Side-chain replacements in a minibinder against a Pediococcus JAB domain-containing protein

The target is a JAB domain-containing protein from Pediococcus.

Target sequence: MLGSAQIGNLMVARFQKNPREHLVLLCLDTKNQIKQERVIFKGGLNSAEVHPREIMAEVLRYSSNGFILVHNYPSGNVEPSMNDVAFTRKMKKIGDLMGIRLIDHLIVGDQTYWSAAENRVLNDC

Starting binder sequence: GFEQLKEIMKELRRKLREAKAKGEPLEDIHKDAMKRILRAYKNGEVTEDDFLMAFEMAVVVPVLDAGPRETEKIVKEVVGIVENE

This is the structural model for those sequences.
Amino acid sequence: MLGSAQIGNLMVARFQKNPREHLVLLCLDTKNQIKQERVIFKGGLNSAEVHPREIMAEVLRYSSNGFILVHNYPSGNVEPSMNDVAFTRKMKKIGDLMGIRLIDHLIVGDQTYWSAAENRVLNDC
Amino acid sequence: GFEQLKEIMKELRRKLREAKAKGEPLEDIHKDAMKRILRAYKNGEVTEDDFLMAFEMAVVVPVLDAGPRETEKIVKEVVGIVENE
Repeated sequence: MLGSAQIGNLMVARFQKNPREHLVLLCLDTKNQIKQERVIFKGGLNSAEVHPREIMAEVLRYSSNGFILVHNYPSGNVEPSMNDVAFTRKMKKIGDLMGIRLIDHLIVGDQTYWSAAENRVLNDC
Repeated sequence: GFEQLKEIMKELRRKLREAKAKGEPLEDIHKDAMKRILRAYKNGEVTEDDFLMAFEMAVVVPVLDAGPRETEKIVKEVVGIVENE
């Protein structure tokens, strides 16, 4: 079974010093193992807005049992903004609606990560 | 409440999987789910925010392999149903 620390540290290494923001979707099987990895967004100087329906389409396409969202922030600052928390809570509720749980939302920086699960953002749903 | 919407979505997904496996049309399954979600809202059983979330998912999620054109067709048909109810 994958934990937040294992995935967080893997993604920290993957995005280390990458100048571009990414949103990555990890689709999980019934044993919470990664079934599919999809880059949903690659950012640059221009931001792009990702709609929850785009994420859920990919989750359903792969018959996922659960999913993990990973953001990398090129700044290296992993502290979530108010918008990051709101996005996390919205995606959790949509996952609950659809019967496919958001297991975690990870924000990764240069040498560290932040986990919504570890910081109790996902508990109230 | 929200649990009611979860059951509607679960049934929608089940029916869509079965119909897709048999090569059957999906439109009536979508329309039925959207009618049930709308009825829950009109009866005061769910909040507006939960209604909008479920309605959007019922419109968008079932067209995974259909693309934007099929999505637009389904939305137009649902708007027509809502106006007649």

All structures and outcomes here are computed predictions, untested by experiment.

Is the binder variant L5Y/A54G/L64E an upgrade over the starting design, our first incumbent? No, it is a large downgrade in predicted binding. In the incumbent, A54 on helix 3 rests against target L97, which binder L5 on helix 1 only grazes, and binder L64 lies against target A57, L60 and R61. The variant has no reliable placement on the target. Glycine may weaken the helix and glutamate may suit the partly nonpolar patch poorly, but the three replacements cannot be judged separately.

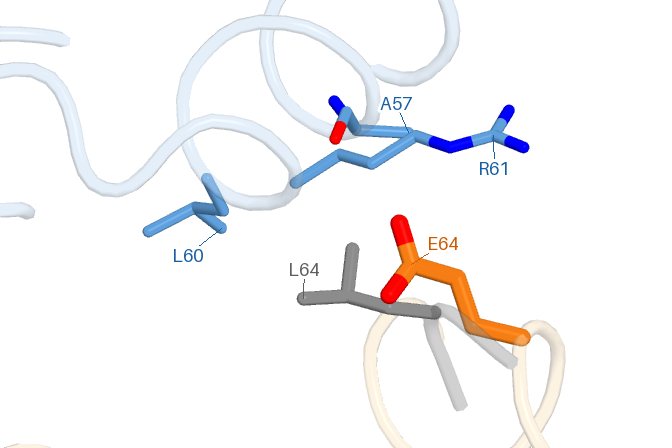
L64E near target A57, L60 and R61, with the variant laid onto the incumbent's pose, the old side chain in gray, the new one in orange and target residues in blue. Dashes in these pictures mark polar contacts in a single prediction; some don't hold up in repeat predictions, and the text doesn't count them.

Does R13I/L64F retain, exceed or fall short of the incumbent's binding? It roughly retains it in the prediction, and the incumbent stays. Binder R13 on helix 1 contacts target L60, M98 and I100 and hydrogen bonds to the M98 backbone, whereas I13 only brushes L60 and M98. Binder F64 still meets target L60 and R61 but loses A57. The arginine's hydrogen bond seems dispensable, unless the phenylalanine makes up for it.

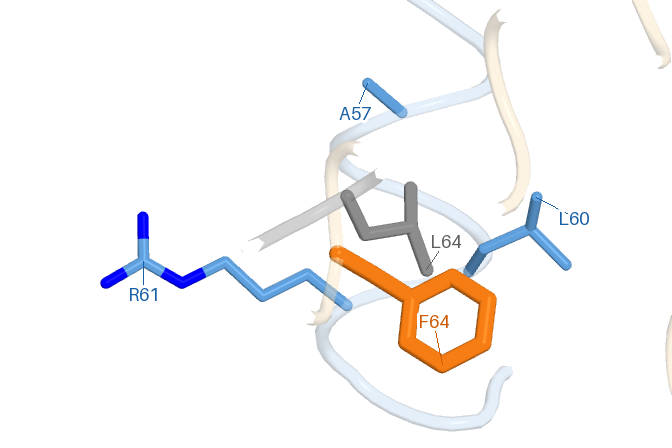
L64F with target A57, L60 and R61.

If R13Y/M57E/V61L were made, would it lose grip on the target? Yes, its predicted grip would loosen greatly. Binder M57 on helix 3 nestles among target R53, M56, I94, L97 and M98, while binder V61 just reaches target L60 and M98. No dependable complex emerges for the variant. Burying a charge in the largely hydrophobic site of M57 is a likely cause, though the bulky Y13 and L61 may contribute.

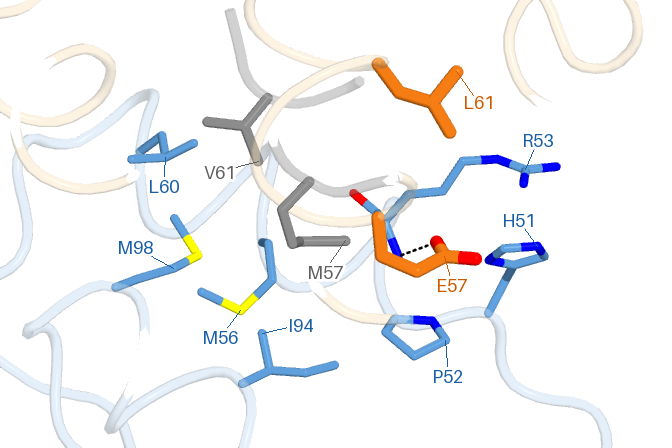
M57E and V61L with target residues including R53, M56, L60, I94 and M98.

Suppose someone swaps in F2L/M53F. Would that be an upgrade for binding? No, a steep downgrade is predicted. Binder F2, at the start of helix 1, lies against target K93 and L97, and binder M53 on helix 3 touches both of those and I94. The variant's position is uncertain. Both replacements keep their sites hydrophobic, which suggests that shape matters here too.

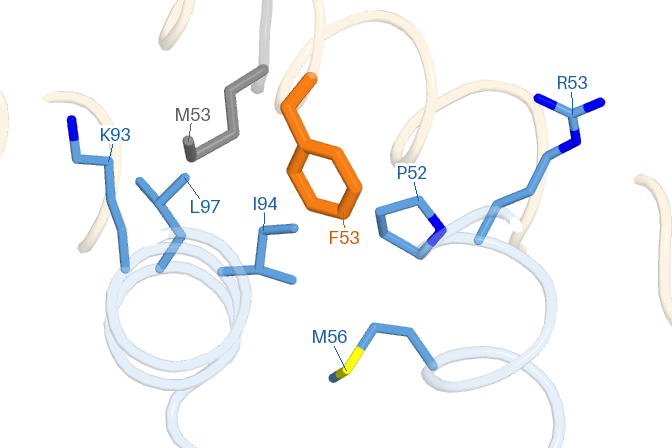
M53F with target residues including R53, K93, I94 and L97.

Is F2Y/M9D an upgrade over the incumbent? No, it is a severe downgrade in modelled binding. Binder M9 on helix 1 covers target L97 and M98, next to the patch held by binder F2. The variant cannot be placed with confidence. A short, charged aspartate is probably a poor partner for those two nonpolar side chains, while the effect of the added hydroxyl on Y2 is unknown.

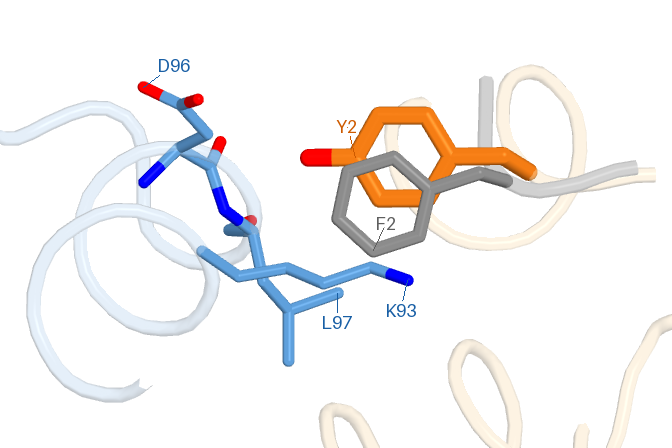
F2Y laid onto the incumbent's pose, with target K93, D96 and L97.

Does F2K/M53Q match, exceed or fall short of the incumbent's binding? It is predicted to fall far short. Binder F2 and M53 together give a hydrophobic covering to target K93 and L97. Both become polar, and no trustworthy binding arrangement remains. Loss of that covering is a plausible reason, and binder K2 may also be repelled by target K93.

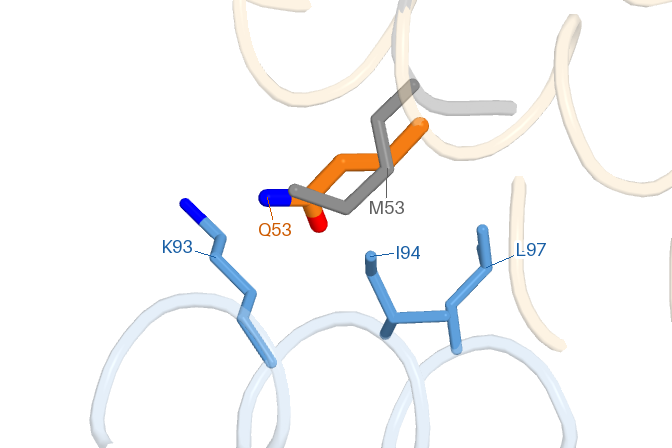
M53Q laid onto the incumbent's pose, with target K93, I94 and L97.

Would L5K/K6L/R13K lose grip on the target? Yes, its computed grip would loosen sharply. All three replacements fall on helix 1, where binder K6 leans on target D96 and L97, and the variant has no clear pose. Leucine removes a positive charge near target D96, and lysine at binder position 5 may disturb the binder's own packing. The share due to R13K cannot be separated out.

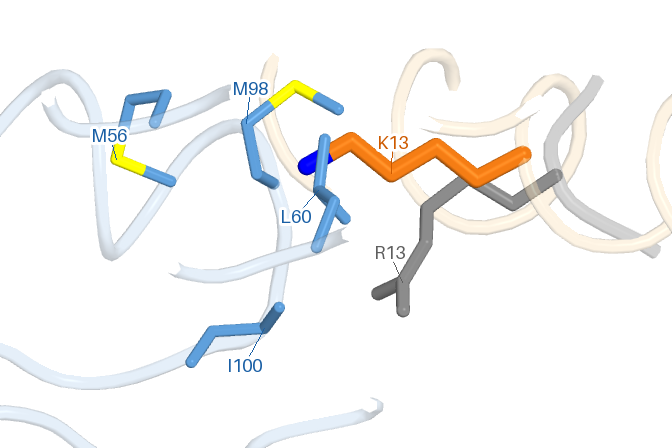
R13K laid onto the incumbent's pose, with target M56, L60, M98 and I100.

Suppose the replacements are R13K/E56D. Would that be an upgrade? No, a downgrade in predicted binding. Binder K13 keeps the hydrogen bond to the backbone of target M98 but loses the arginine's packing against L60, M98 and I100. On helix 3, binder D56 forms a salt bridge with target R53, as E56 does. Since R13I gives up much the same packing in a variant that holds level, the shorter reach of aspartate is a reasonable suspect, though neither replacement is tested alone.

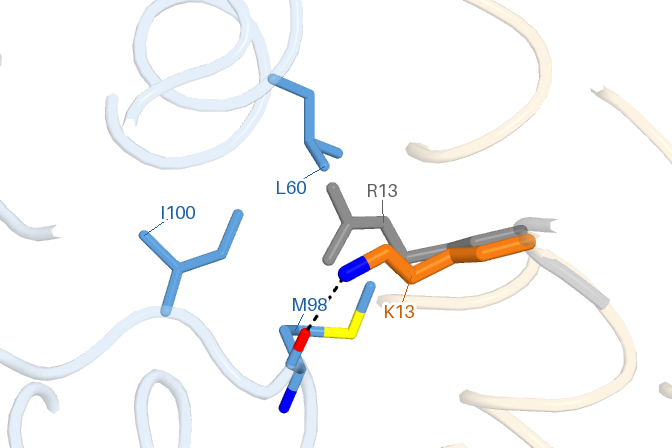
R13K with target L60, M98 and I100.

Is D50R/E56R/L64D an upgrade over the incumbent? No, it is a major downgrade in expected binding. On helix 3, binder D50 pairs with target K93 and binder E56 with target R53. The variant yields no credible complex. The arginines would replace both salt bridges with like charges facing each other, a likely source of harm, and D64 also removes a leucine from beside target L60.

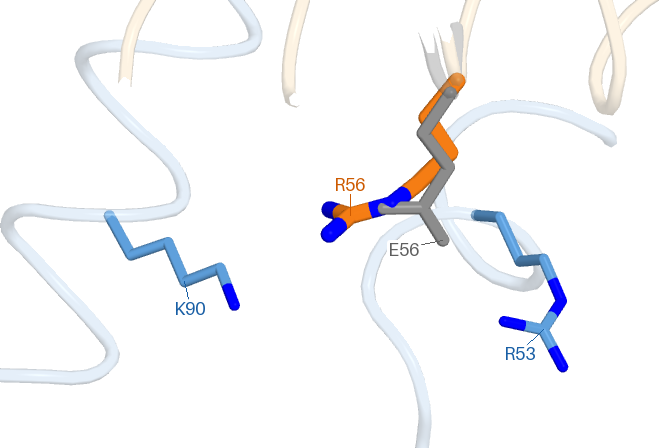
E56R laid onto the incumbent's pose, with target R53 and K90.

Does R13M/H30L/L64H retain, exceed or fall short of the incumbent's binding? It exceeds it in the prediction and becomes the incumbent, carrying all three replacements forward. Binder H64 keeps the contacts with target A57, L60 and R61, and its backbone gains a hydrogen bond to R61. Binder M13 touches only target M98, without the arginine's hydrogen bond. Position 30 on helix 2 has no lasting contact with the target before or after, so leucine there may act through the binder's fold. Any of the three could account for the gain.

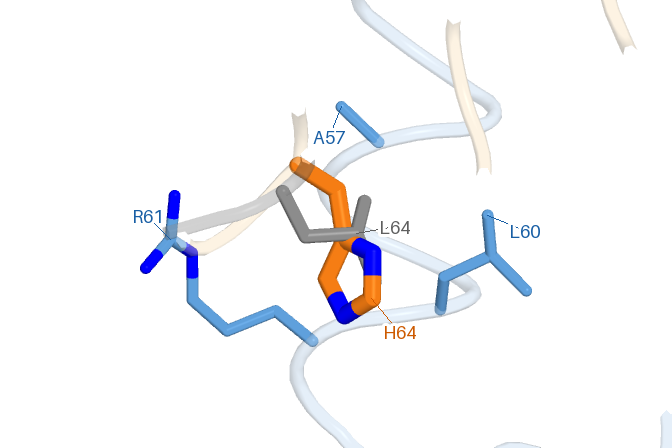
L64H with target A57, L60 and R61.

If A21E/P62M were added, would the binder lose grip? No, its predicted grip would tighten, and this variant becomes the incumbent. Neither position 21 on helix 1 nor position 62 on helix 3 steadily touches the target, before or after. Elsewhere, binder H64 gains a hydrogen bond to the backbone of target L60 while losing its bond to R61 and its contact with A57, and binder M13 leaves target M98. These shifts do not clearly explain the gain. Proline interrupts helical hydrogen bonding, so its removal may steady helix 3, but A21E could also matter.

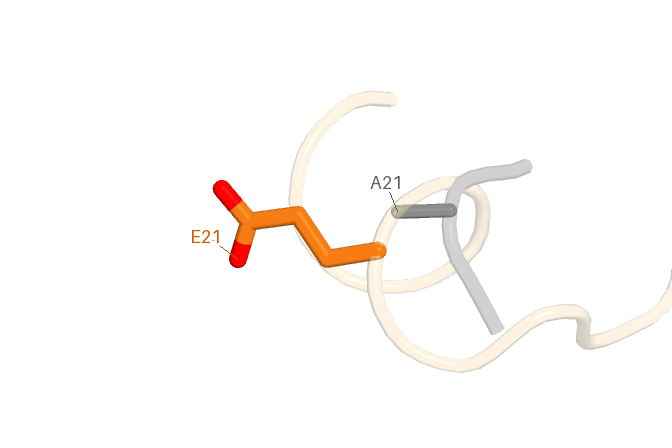
A21E, with the old binder laid onto the new pose and no target residue close enough to draw.

Suppose someone swaps in V60R/V61W. Would that be an upgrade? No, a large predicted downgrade. In the incumbent, V60 on helix 3 fits against target R53, M56 and A57, and binder V61 skims target L60 and M98. The variant finds no convincing pose. Two much larger side chains probably crowd the interface, and the arginine would also bring positive charge toward target R53.

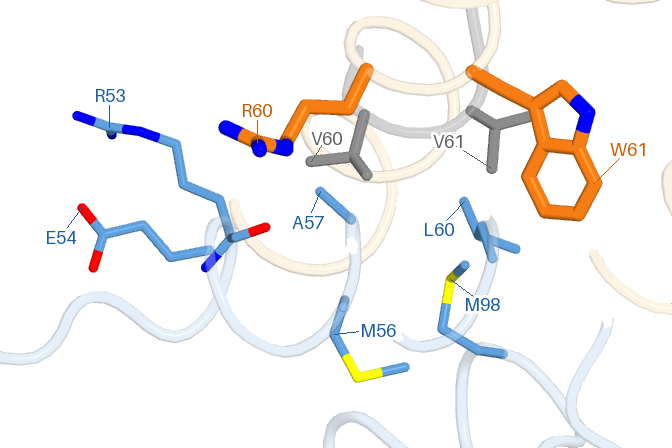
V60R and V61W laid onto the incumbent's pose, with target residues including R53, M56, A57, L60 and M98.

Is L5V/M53F an upgrade over the incumbent? No, modelled binding is far worse. Binder V5 grazes target L97 just as L5 does. Binder F53 keeps target K93 and I94 but trades L97 for K90. Meanwhile binder K6 loses target L97, and binder M9 loses target M98. The rigid ring may fit less well than flexible methionine and nudge helix 1 away, although the smaller V5 could also shift that helix.

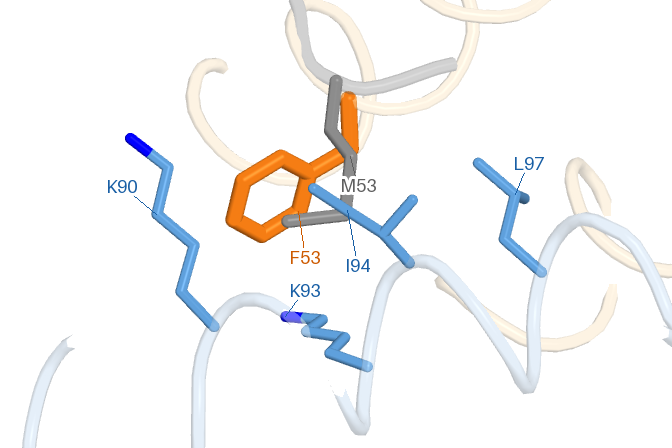
M53F with target K90, K93, I94 and L97.

Does F2Q/M57Y keep, surpass or fall short of the incumbent's binding? It falls far short in the prediction. Glutamine takes away the ring that covers target K93 and L97, and tyrosine must fit where binder M57 sits among target M56, I94, L97 and M98. With no reliable pose there are no new contacts to read, but a stiff ring with a polar tip may be hard to accommodate in that site.

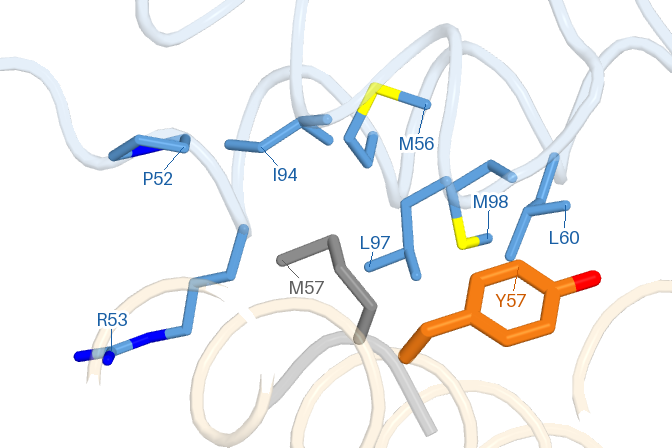
M57Y laid onto the incumbent's pose, with target residues including R53, M56, I94, L97 and M98.

If F2D/M9Y/M57E were made, would it lose grip? Yes, its grip is expected to loosen drastically. All three original binder residues touch target L97, and the variant has no well-defined place on the target. Two carboxylates around a leucine would probably pay heavily for leaving water, and Y9 adds bulk. This agrees with the earlier trial containing M57E, though neither isolates it.

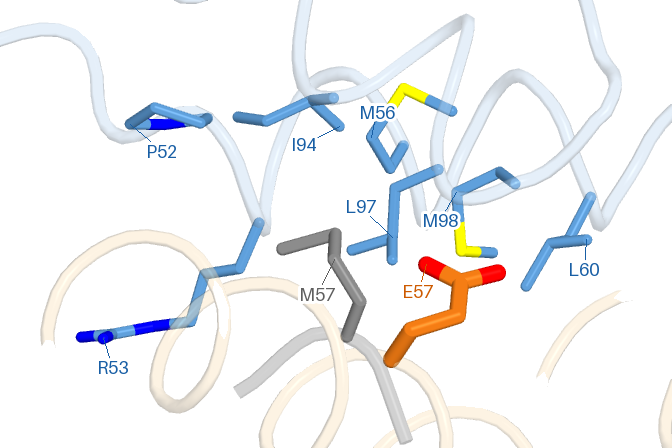
M57E laid onto the incumbent's pose, with target residues including R53, M56, I94, L97 and M98.

Suppose M9L/M53Q is introduced. Would that be an upgrade? No, a large downgrade in computed binding. Binder L9 still touches target L97 but no longer reaches M98. Binder Q53 keeps target I94 and loses K93 and L97. Leucine is shorter than methionine and glutamine is more polar, so both reach and hydrophobicity may count on this patch.

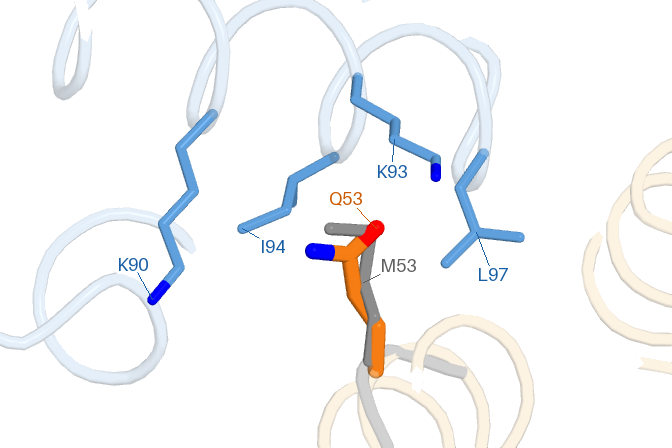
M53Q with target K90, K93, I94 and L97.

Is M9E/A54E/H64Y an upgrade over the incumbent? No, predicted binding is much worse. Binder M9 and A54 both rest on target L97, while binder H64 lies against target L60 and hydrogen bonds to its backbone. The variant's pose is unresolved. Two glutamates facing a nonpolar surface seem the likeliest cause, and tyrosine may also fail to reproduce the histidine's hydrogen bond.

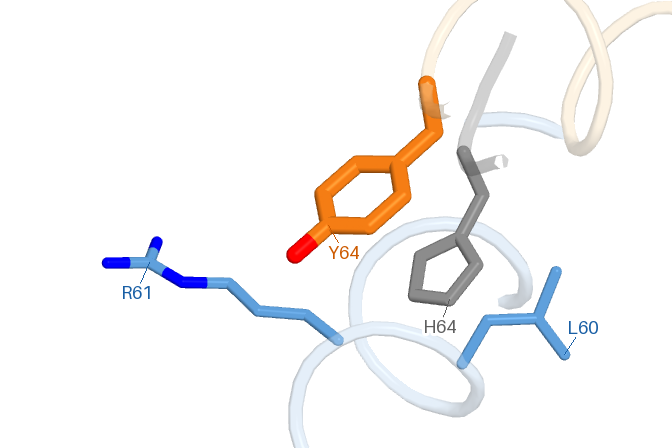
H64Y laid onto the incumbent's pose, with target L60 and R61.

The best design overall carries R13M/A21E/H30L/P62M/L64H. It is predicted to bind far better than the starting design, and its interface is modelled with confidence.

Final binder sequence: GFEQLKEIMKELMRKLREAKEKGEPLEDILKDAMKRILRAYKNGEVTEDDFLMAFEMAVVVMVHDAGPRETEKIVKEVVGIVENE

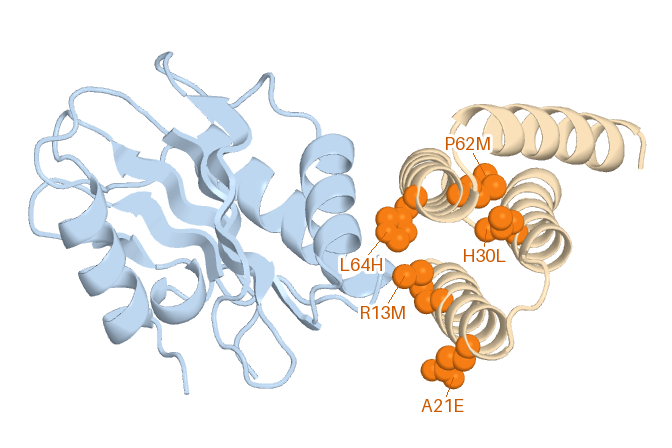
The whole final complex, with the target in pale blue, the binder in pale orange and the side chains that differ from the start as orange spheres.

Against this target, the predictions favor a closely fitted hydrophobic surface over target I94, L97 and M98. Binder F2 and M9 supply it from helix 1, and M53, A54 and M57 from helix 3. The preferred pattern is an aromatic ring at binder position 2, flexible methionines at 9, 53 and 57, and small nonpolar side chains at 54 and nearby 60. Around this core, they favor acidic binder D50 and E56 opposite target K93 and R53, and binder K6 beside target D96 and L97.

Binder positions 13 and 64 appear more permissive. Position 13 need not be arginine, and leucine, phenylalanine and histidine at 64 can all lie against target L60, with histidine bonding to its backbone in the best design. Positions away from the interface also deserve attention, since one predicted gain comes entirely from there, possibly through a more regular helix 3.

The predictions disfavor charged or polar side chains in the hydrophobic core, rings in place of its methionines, bulky residues at binder positions 60 and 61, and positive charges facing target R53 and K93. Because every trial combines replacements, these preferences are better supported as a pattern than for any single position.